Student: The target is a P-II family nitrogen regulator from a Gammaproteobacteria bacterium: MTIKRITAIVPVDMLETLERDLRRCGVPGVTVEPVQGYGKHPNYFRRDLMQNNARVILYAAAQRVDAIVAALVAGARAAGADAGILSVESIERLVSLADGRDVDASSLEQTE

The starting nanobody, numbered sequentially along its chain, is: EVQLVESGGGLVQAGGSLRLSCVASGINSDLEVVAWYRQPPGNERDWVATILGAHAVEADSVKGRFTVSRDNAKNTLYLQMNSLEPEDTATYYCWDQSRNIWGQGTLVTVSS

A model of the two together, with the target as the first chain:
């Protein structure tokens, strides 16, 4: 069973919505990193045109990826978002530092 | 225990239409994020569409032909399939993404 990494870059005002929708998809955890960039909606109040974004990283079983991506797109549309991107990447290995074992794709499901 | 039951499959001629239903039952069976998948004969399951709330995203291969909707009062998700092609022949499943629960599937056969 193959594991993929999903990385989303979204405006910071979308972060709460994205995190909520990921929990609704059964994604148990994400990593969030503040970033800056410019694109469709530059910040014209800054000389460098940068706006504040968040980079959100998560891992999922390959067979769940299309459905997770679709749910995030649906959630972004519901929130009126018109910016943001995500990528899906294959990873060779995912290891838990807690026990030194390779992560099983089934362990990436939501925990209660 | 939550259960999902698909219905509405059958034999239809190319160019025809079918409407599939996915009914959730059981305690705490409210649908939040639900996906439709299909499994063509001899192939793996392919993602078809996802709905989050009132917002749906469809796979490119079915965009414009398939529409997802829901009736929250009946706890039911629908997949309206128009302009069916023989390549749409598959067993169609609904999937509750948050609970990781699948229905039993309903067979759709599109004849040329």

Tutor: Every structure and effect on binding here is a computed prediction, not a measurement.

Student: The first mutant has valine in place of the binder's Ala56, a CDR2 residue that grazes target Arg77. Which way does affinity shift?

Tutor: Downward; predicted affinity drops, so the starting design stays as the baseline. No reliable bound arrangement emerges, and alanine's faint contact doesn't explain why.

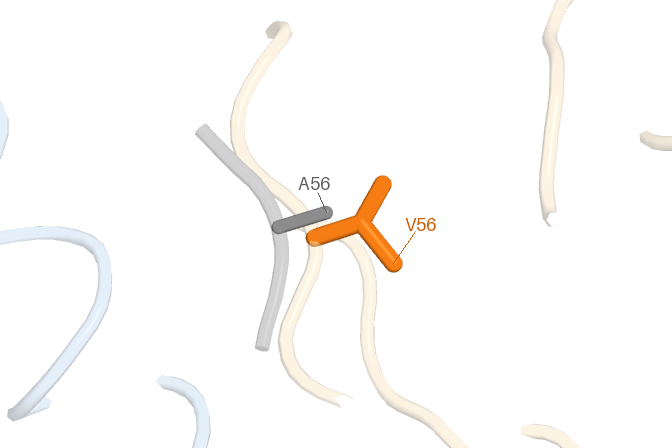
Valine in place of Ala56, with the old side chain gray and the new one orange; target residues, blue elsewhere, are too distant to appear. Dashes in these pictures mark polar contacts in a single prediction; only those that persist from model to model count as bonds in the text.

Student: Leu52 in CDR2 rests against target Asp21, Ala71 and Gly75. Will valine in its place let the binder engage more strongly?

Tutor: No, less strongly, by prediction. The binder's placement becomes uncertain. Valine may be too short to span those helical residues.

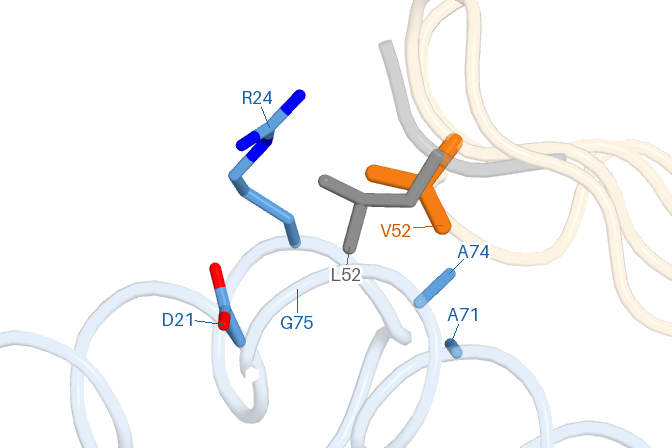
Valine in place of Leu52, beside target Asp21, Ala71 and Gly75.

Student: Is tryptophan in place of that same Leu52 deleterious?

Tutor: Yes, it is predicted to be severely deleterious. There are no dependable new contacts to inspect, but the double ring is probably too bulky for leucine's space.

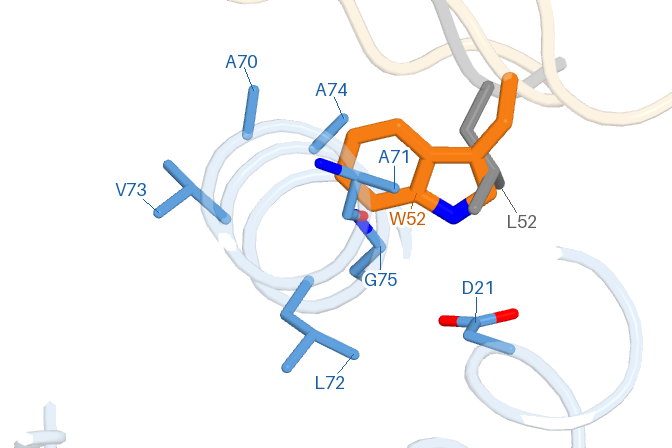
Tryptophan in place of Leu52, overlaid on the baseline pose near target Asp21, Ala71 and Gly75.

Student: Does isoleucine in place of Leu52 improve binding, or is it a liability?

Tutor: It's a large predicted liability, with no convincing docking. Isoleucine matches leucine in size but branches next to the backbone, as valine does, so shape seems to matter here.

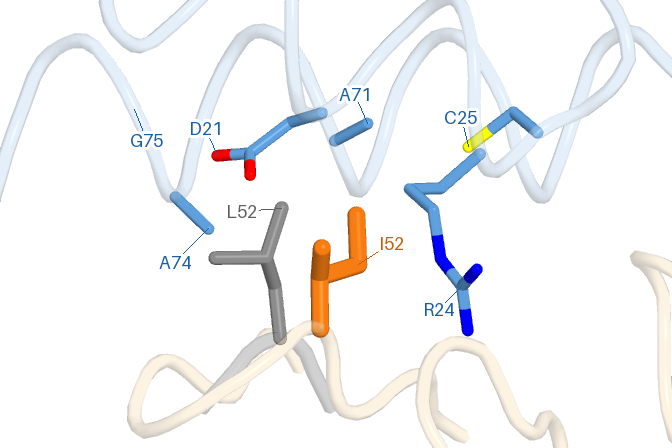
Isoleucine in place of Leu52, beside target Asp21, Ala71 and Gly75.

Student: Ala35 in CDR1 just brushes target Ala67. Tell me plainly whether glutamate in its place helps or harms.

Tutor: It harms predicted binding greatly, and the complex is poorly defined. A likely cause is forcing a larger, charged group against a nonpolar patch, where nothing repays its loss of water.

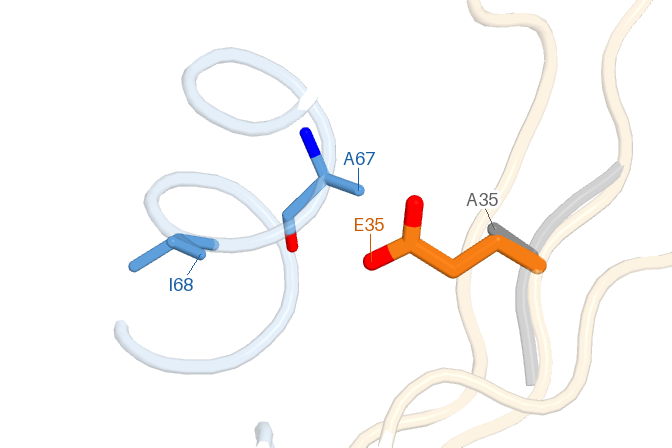
Glutamate in place of Ala35, overlaid on the baseline pose near target Ala67 and Ile68.

Student: Ser98 in CDR3 lightly touches target Arg24, Cys25, Gly26 and Gln110. Predict how tyrosine in its place shifts affinity.

Tutor: Downward; affinity is expected to fall. The binder finds no clear position, perhaps because a rigid ring fits poorly where this target helix ends.

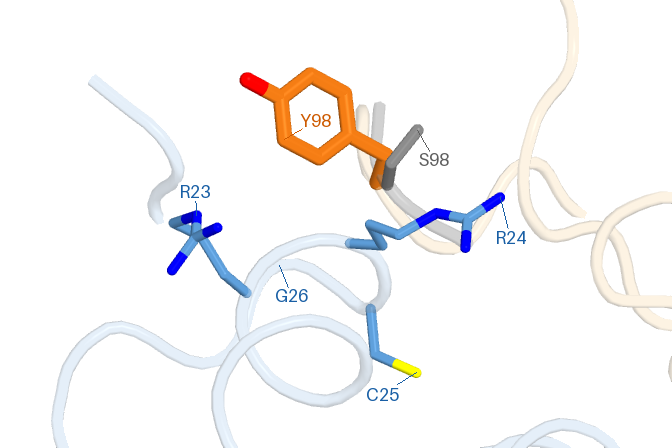
Tyrosine in place of Ser98, near target Arg24, Cys25 and Gly26.

Student: Next comes lysine in place of that Ser98, with asparagine in place of CDR2's His55, which lies against target Ala74 and Ala78. Will the binder engage more strongly?

Tutor: Yes, more strongly in the prediction, and this becomes the baseline. Asn55 keeps both alanine contacts, while Lys98 leans on target Arg24 and their backbones hydrogen-bond. The binder's Asn100 gains a hydrogen bond to target Arg64, though its Glu32 stops packing against Arg24. The new bonds may explain the gain, but neither mutation can be credited alone.

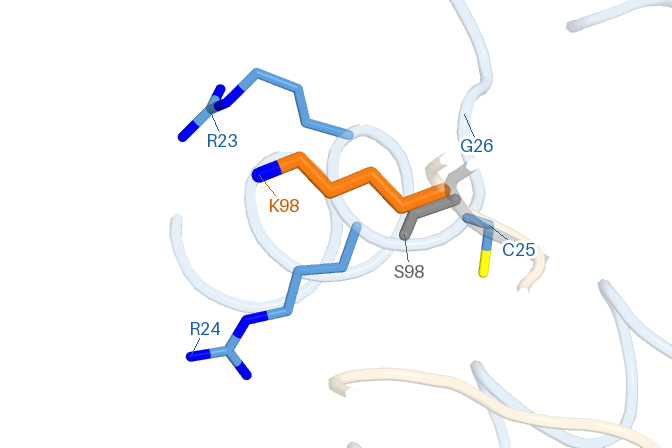
Lysine in place of Ser98, near target Arg24, Cys25 and Gly26.

Student: Gln97 in CDR3 now sits against target Cys25 and Ala67. Is arginine in its place deleterious?

Tutor: Yes, highly deleterious as computed, leaving no trustworthy pose. That largely nonpolar spot probably cannot accommodate a big positive group, especially with target Arg24 nearby.

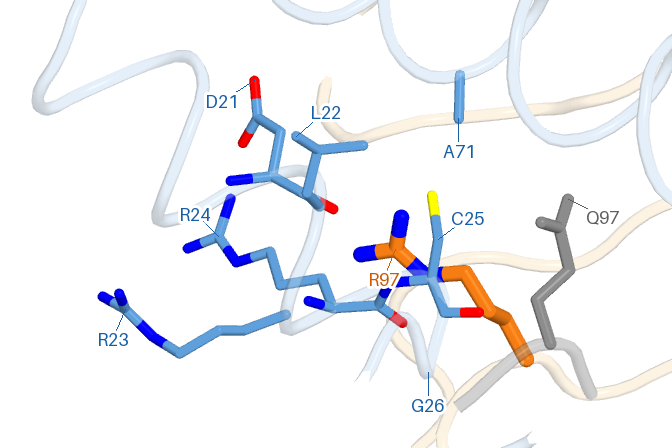
Arginine in place of Gln97, overlaid on the baseline pose near target Arg24, Cys25 and Ala71.

Student: Gly53 in CDR2 has no consistent contact with the target. Is aspartate in its place an improvement or a liability?

Tutor: It improves predicted binding and joins the baseline. Asp53 forms a salt bridge with target Arg24, which already pairs with the binder's Glu32. A second negative partner plausibly holds that arginine more securely.

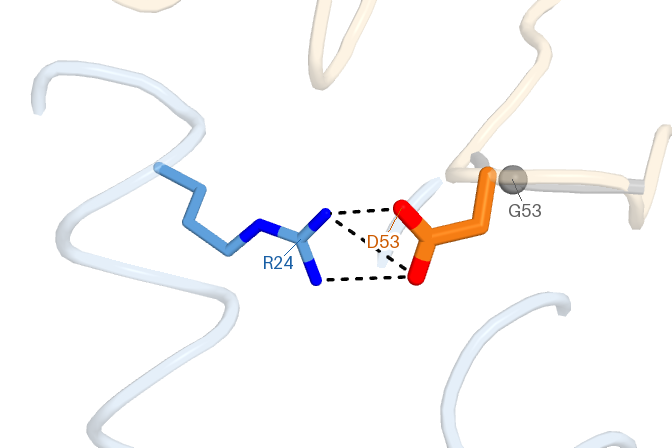
Aspartate in place of Gly53, beside target Arg24.

Student: Val33 in CDR1 also touches target Arg24. Does tyrosine in its place help or harm?

Tutor: It harms modelled binding badly. Tyr33 contacts target Arg23 and Arg24, but the binder shifts. Its Tyr37 loses target Gln63 and Ala67, and its Thr50 loses target Ala70. Its Trp95 reaches target Glu109, and its Asp53 pairs with target Arg20 while nearing the like-charged Asp21. The ring seems to lever the binder out of its seat, at a cost the new contacts cannot cover.

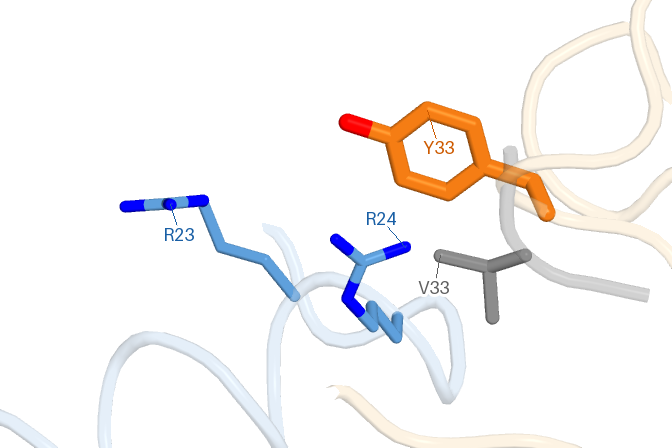
Tyrosine in place of Val33, near target Arg23 and Arg24, with the baseline binder overlaid on the new pose.

Student: Back to the binder's Gln97, against target Cys25 and Ala67. Which way does methionine in its place move affinity?

Tutor: Upward; predicted affinity rises, and Met97 is carried forward. It keeps both contacts and adds target Ile68. A flexible, nonpolar chain apparently suits this spot better than polar glutamine or charged arginine.

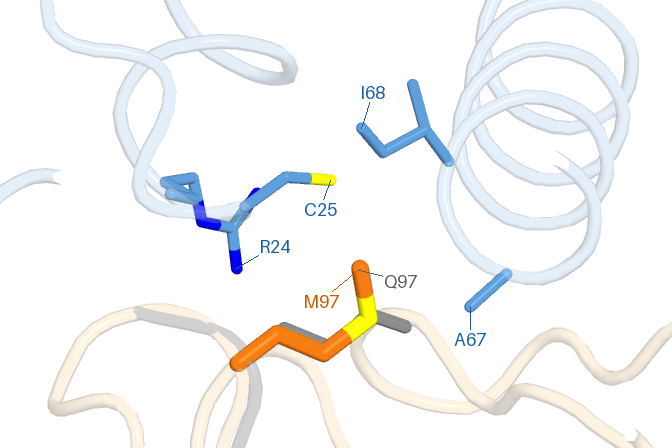
Methionine in place of Gln97, beside target Cys25, Ala67 and Ile68.

Student: This mutant has proline in place of both Glu32 and Thr50, and histidine in place of Lys98. Glu32 and Lys98 hold target Arg24, while Thr50 in CDR2 hydrogen-bonds to the backbone of target Ala67 and touches Ala71. Will it engage more strongly?

Tutor: No, far less strongly, the prediction says, with no settled pose. The prolines remove a salt-bridging charge and a hydrogen-bonding hydroxyl, and may distort the backbone. The blame cannot be divided among the three mutations.

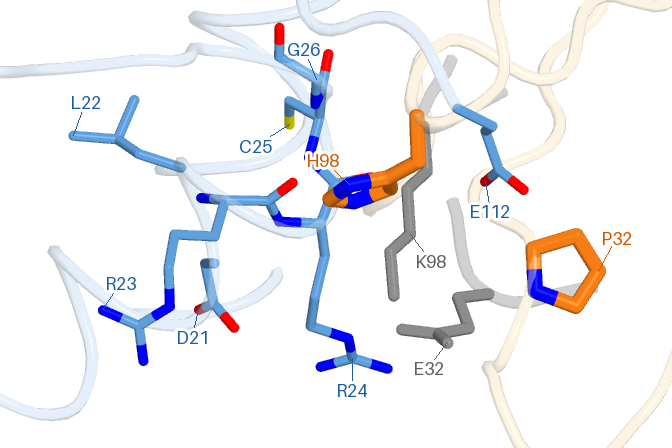
Histidine in place of Lys98 and proline in place of Glu32, overlaid on the baseline pose near target Arg23, Arg24 and Cys25.

Student: The binder's Asn55 currently touches target Ala74. Is methionine in its place deleterious?

Tutor: No, it is predicted to be about neutral, and the baseline keeps asparagine. Met55 reaches target Arg77 and Ala78 as well as Ala74. Extra contact at this edge may be too exposed to count for much.

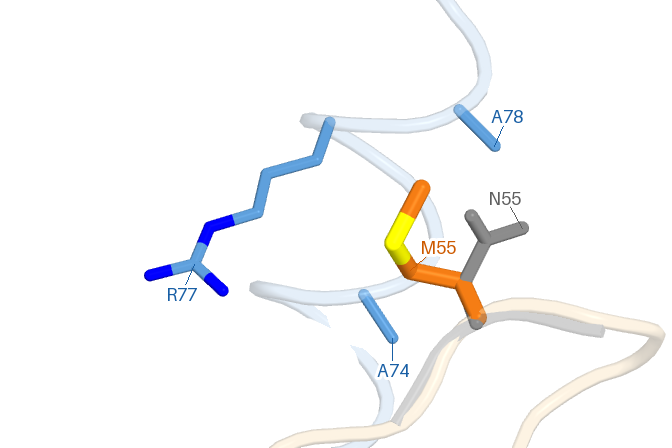
Methionine in place of Asn55, beside target Ala74, Arg77 and Ala78.

Student: Now alanine in place of both Ser29 and Val33 in CDR1, and tyrosine in place of Trp95 in CDR3. Ser29 has no stable contact, Val33 meets target Arg24, and Trp95 lies on target Arg64 and Ala67. Improvement or liability?

Tutor: The set improves computed binding and becomes the baseline. Ala29 still makes no lasting contact, Ala33 sits against target Cys25, and Tyr95 trades tryptophan's packing for a hydrogen bond to target Arg64. The binder's Leu52 loses target Ala71. Smaller side chains may let the surfaces fit better, though no single mutation's effect is isolated.

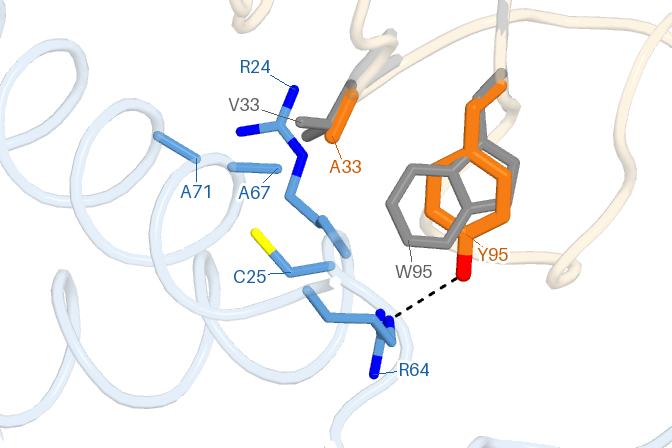
Alanine in place of Val33 and tyrosine in place of Trp95, near target Arg24, Cys25, Arg64 and Ala67.

Student: Take arginine in place of Leu52, which still touches target Asp21, with leucine in place of CDR3's Arg99, which skims target Gln110. Plainly, does that help or harm?

Tutor: It harms predicted binding severely, and no credible complex emerges. Arginine might look like a partner for target Asp21, but the other replacements of Leu52 all fare poorly, so losing leucine is a reasonable suspect. The mutation at 99 could also contribute.

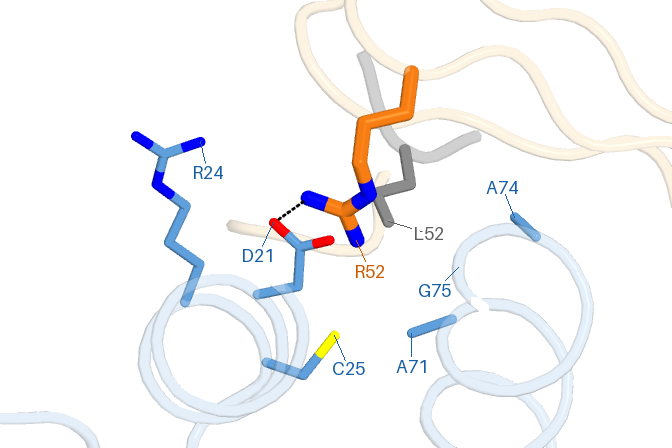
Arginine in place of Leu52, near target Asp21, Arg24 and Ala71.

Student: The binder's Thr50 hydrogen-bonds to the backbone of target Ala67 and nestles against Ala70 and Ala71. Where does isoleucine in its place take affinity?

Tutor: Downward, by prediction. Ile50 merely touches target Ala67. Packing is also lost between the binder's Glu32, Tyr37 and Val57 and target Arg24, Ala67 and Val73, respectively. Even among alanines, a small side chain with a hydroxyl seems worth more than added nonpolar bulk.

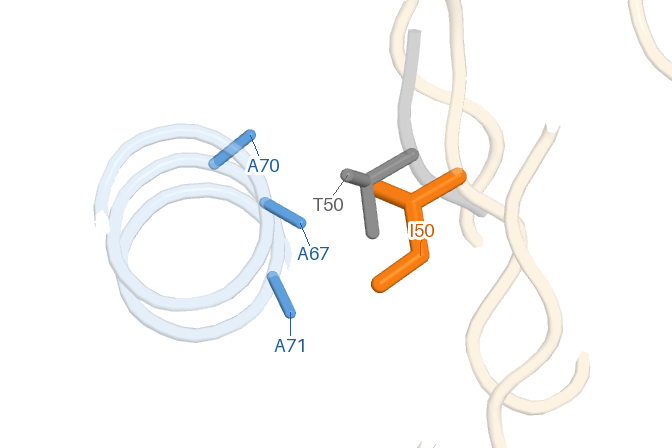
Isoleucine in place of Thr50, beside target Ala67, Ala70 and Ala71.

Student: Consider glutamine in place of Glu32, valine in place of Ala35 and tyrosine in place of Asn55. Glu32 packs and salt-bridges with target Arg24, Ala35 grazes target Ala67, and Asn55 touches target Ala74. Will engagement be stronger?

Tutor: No, it is expected to be weaker. Val35 presses on target Ala67 and Tyr55 covers target Ala74, Arg77 and Ala78, but Gln32 hardly reaches Arg24. The lost salt bridge may outweigh the added packing, although crowding at 35 is also possible.

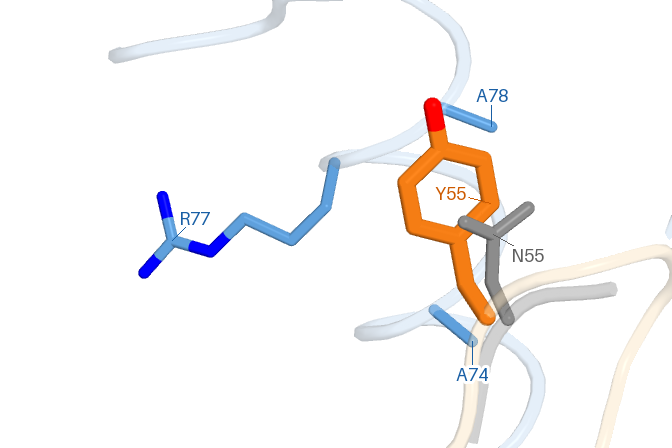
Tyrosine in place of Asn55, beside target Ala74, Arg77 and Ala78.

Student: What about leucine in place of that Ala35, with threonine in place of Asp53, the other salt-bridge partner of target Arg24? Is that deleterious?

Tutor: Yes, very deleterious in the prediction. Leu35 only skims target Arg24 and Ala67, and Thr53 hydrogen-bonds to target Asp21. Both salt bridges to Arg24 vanish, and the binder's Arg70 comes near that positive charge. The binder's Leu52 and Met97 gain contacts, while its Ala33 loses target Cys25. Lost charge pairing is a plausible cause, and either mutation could drive it.

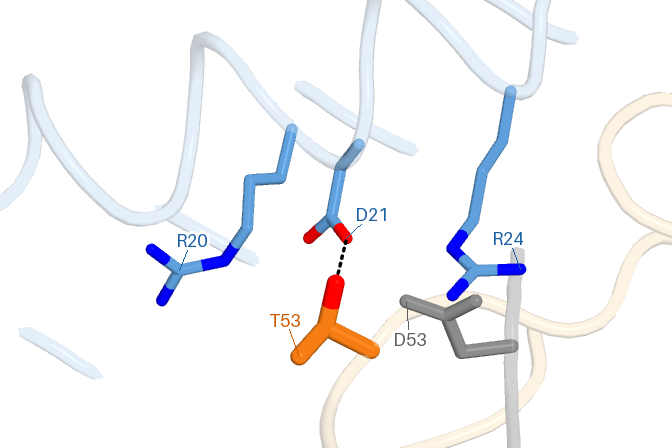
Threonine in place of Asp53, near target Arg20, Asp21 and Arg24, with the baseline binder overlaid on the new pose.

Student: Val57 in CDR2 lies across target Ala70, Val73 and Ala74. Does serine in its place help or harm?

Tutor: It harms predicted binding. Ser57 retains only target Ala70, presumably being too small and polar to cover this hydrophobic stretch.

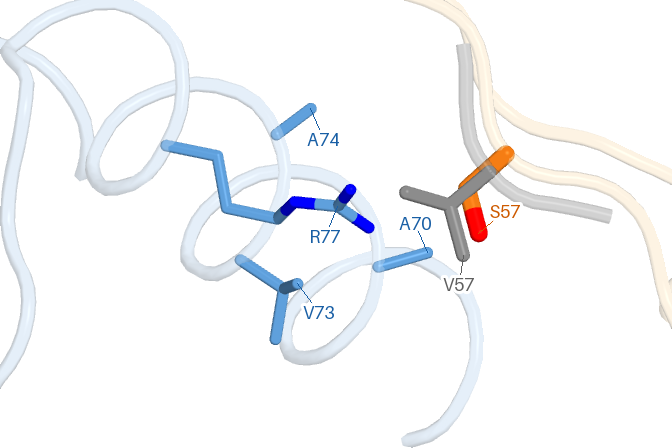
Serine in place of Val57, beside target Ala70, Val73 and Ala74.

Student: Which design comes out best overall?

Tutor: The baseline carrying Ala29, Ala33, Asp53, Asn55, Tyr95, Met97 and Lys98. Its predicted binding is far better than the starting design's, and its interface is modelled with confidence. The sequence is: EVQLVESGGGLVQAGGSLRLSCVASGINADLEAVAWYRQPPGNERDWVATILDANAVEADSVKGRFTVSRDNAKNTLYLQMNSLEPEDTATYYCYDMKRNIWGQGTLVTVSS

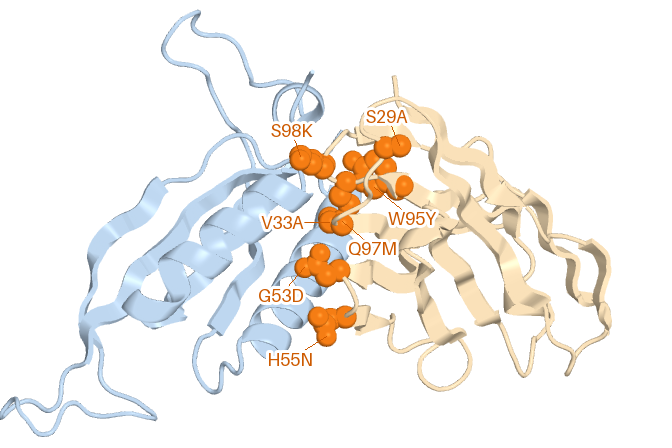
The whole final complex, with the target pale blue, the binder pale orange and side chains that differ from the start as orange spheres.

Student: So what does this target want from a binder?

Tutor: The predictions favor surrounding target Arg24, with acidic side chains at binder positions 32 and 53 and a backbone hydrogen bond from Lys98.

Along the target's alanine-rich helix, they favor a close, mostly nonpolar fit: methionine at binder position 97, valine at 57, and threonine at 50 for its hydrogen bond. The binder's framework residues Tyr37 and Trp47 also sit there, though neither is varied, and its Tyr95 hydrogen-bonds to target Arg64. Leucine is preferred at binder position 52 over everything else tried, and positions 33 and 35 seem best kept small.

They disfavor large rings at binder positions 33, 52 and 98, glutamate at 35 and arginine at 97. Extra contacts at 55 bring no clear predicted gain, so fit and charge pairing appear to matter more than covering additional surface.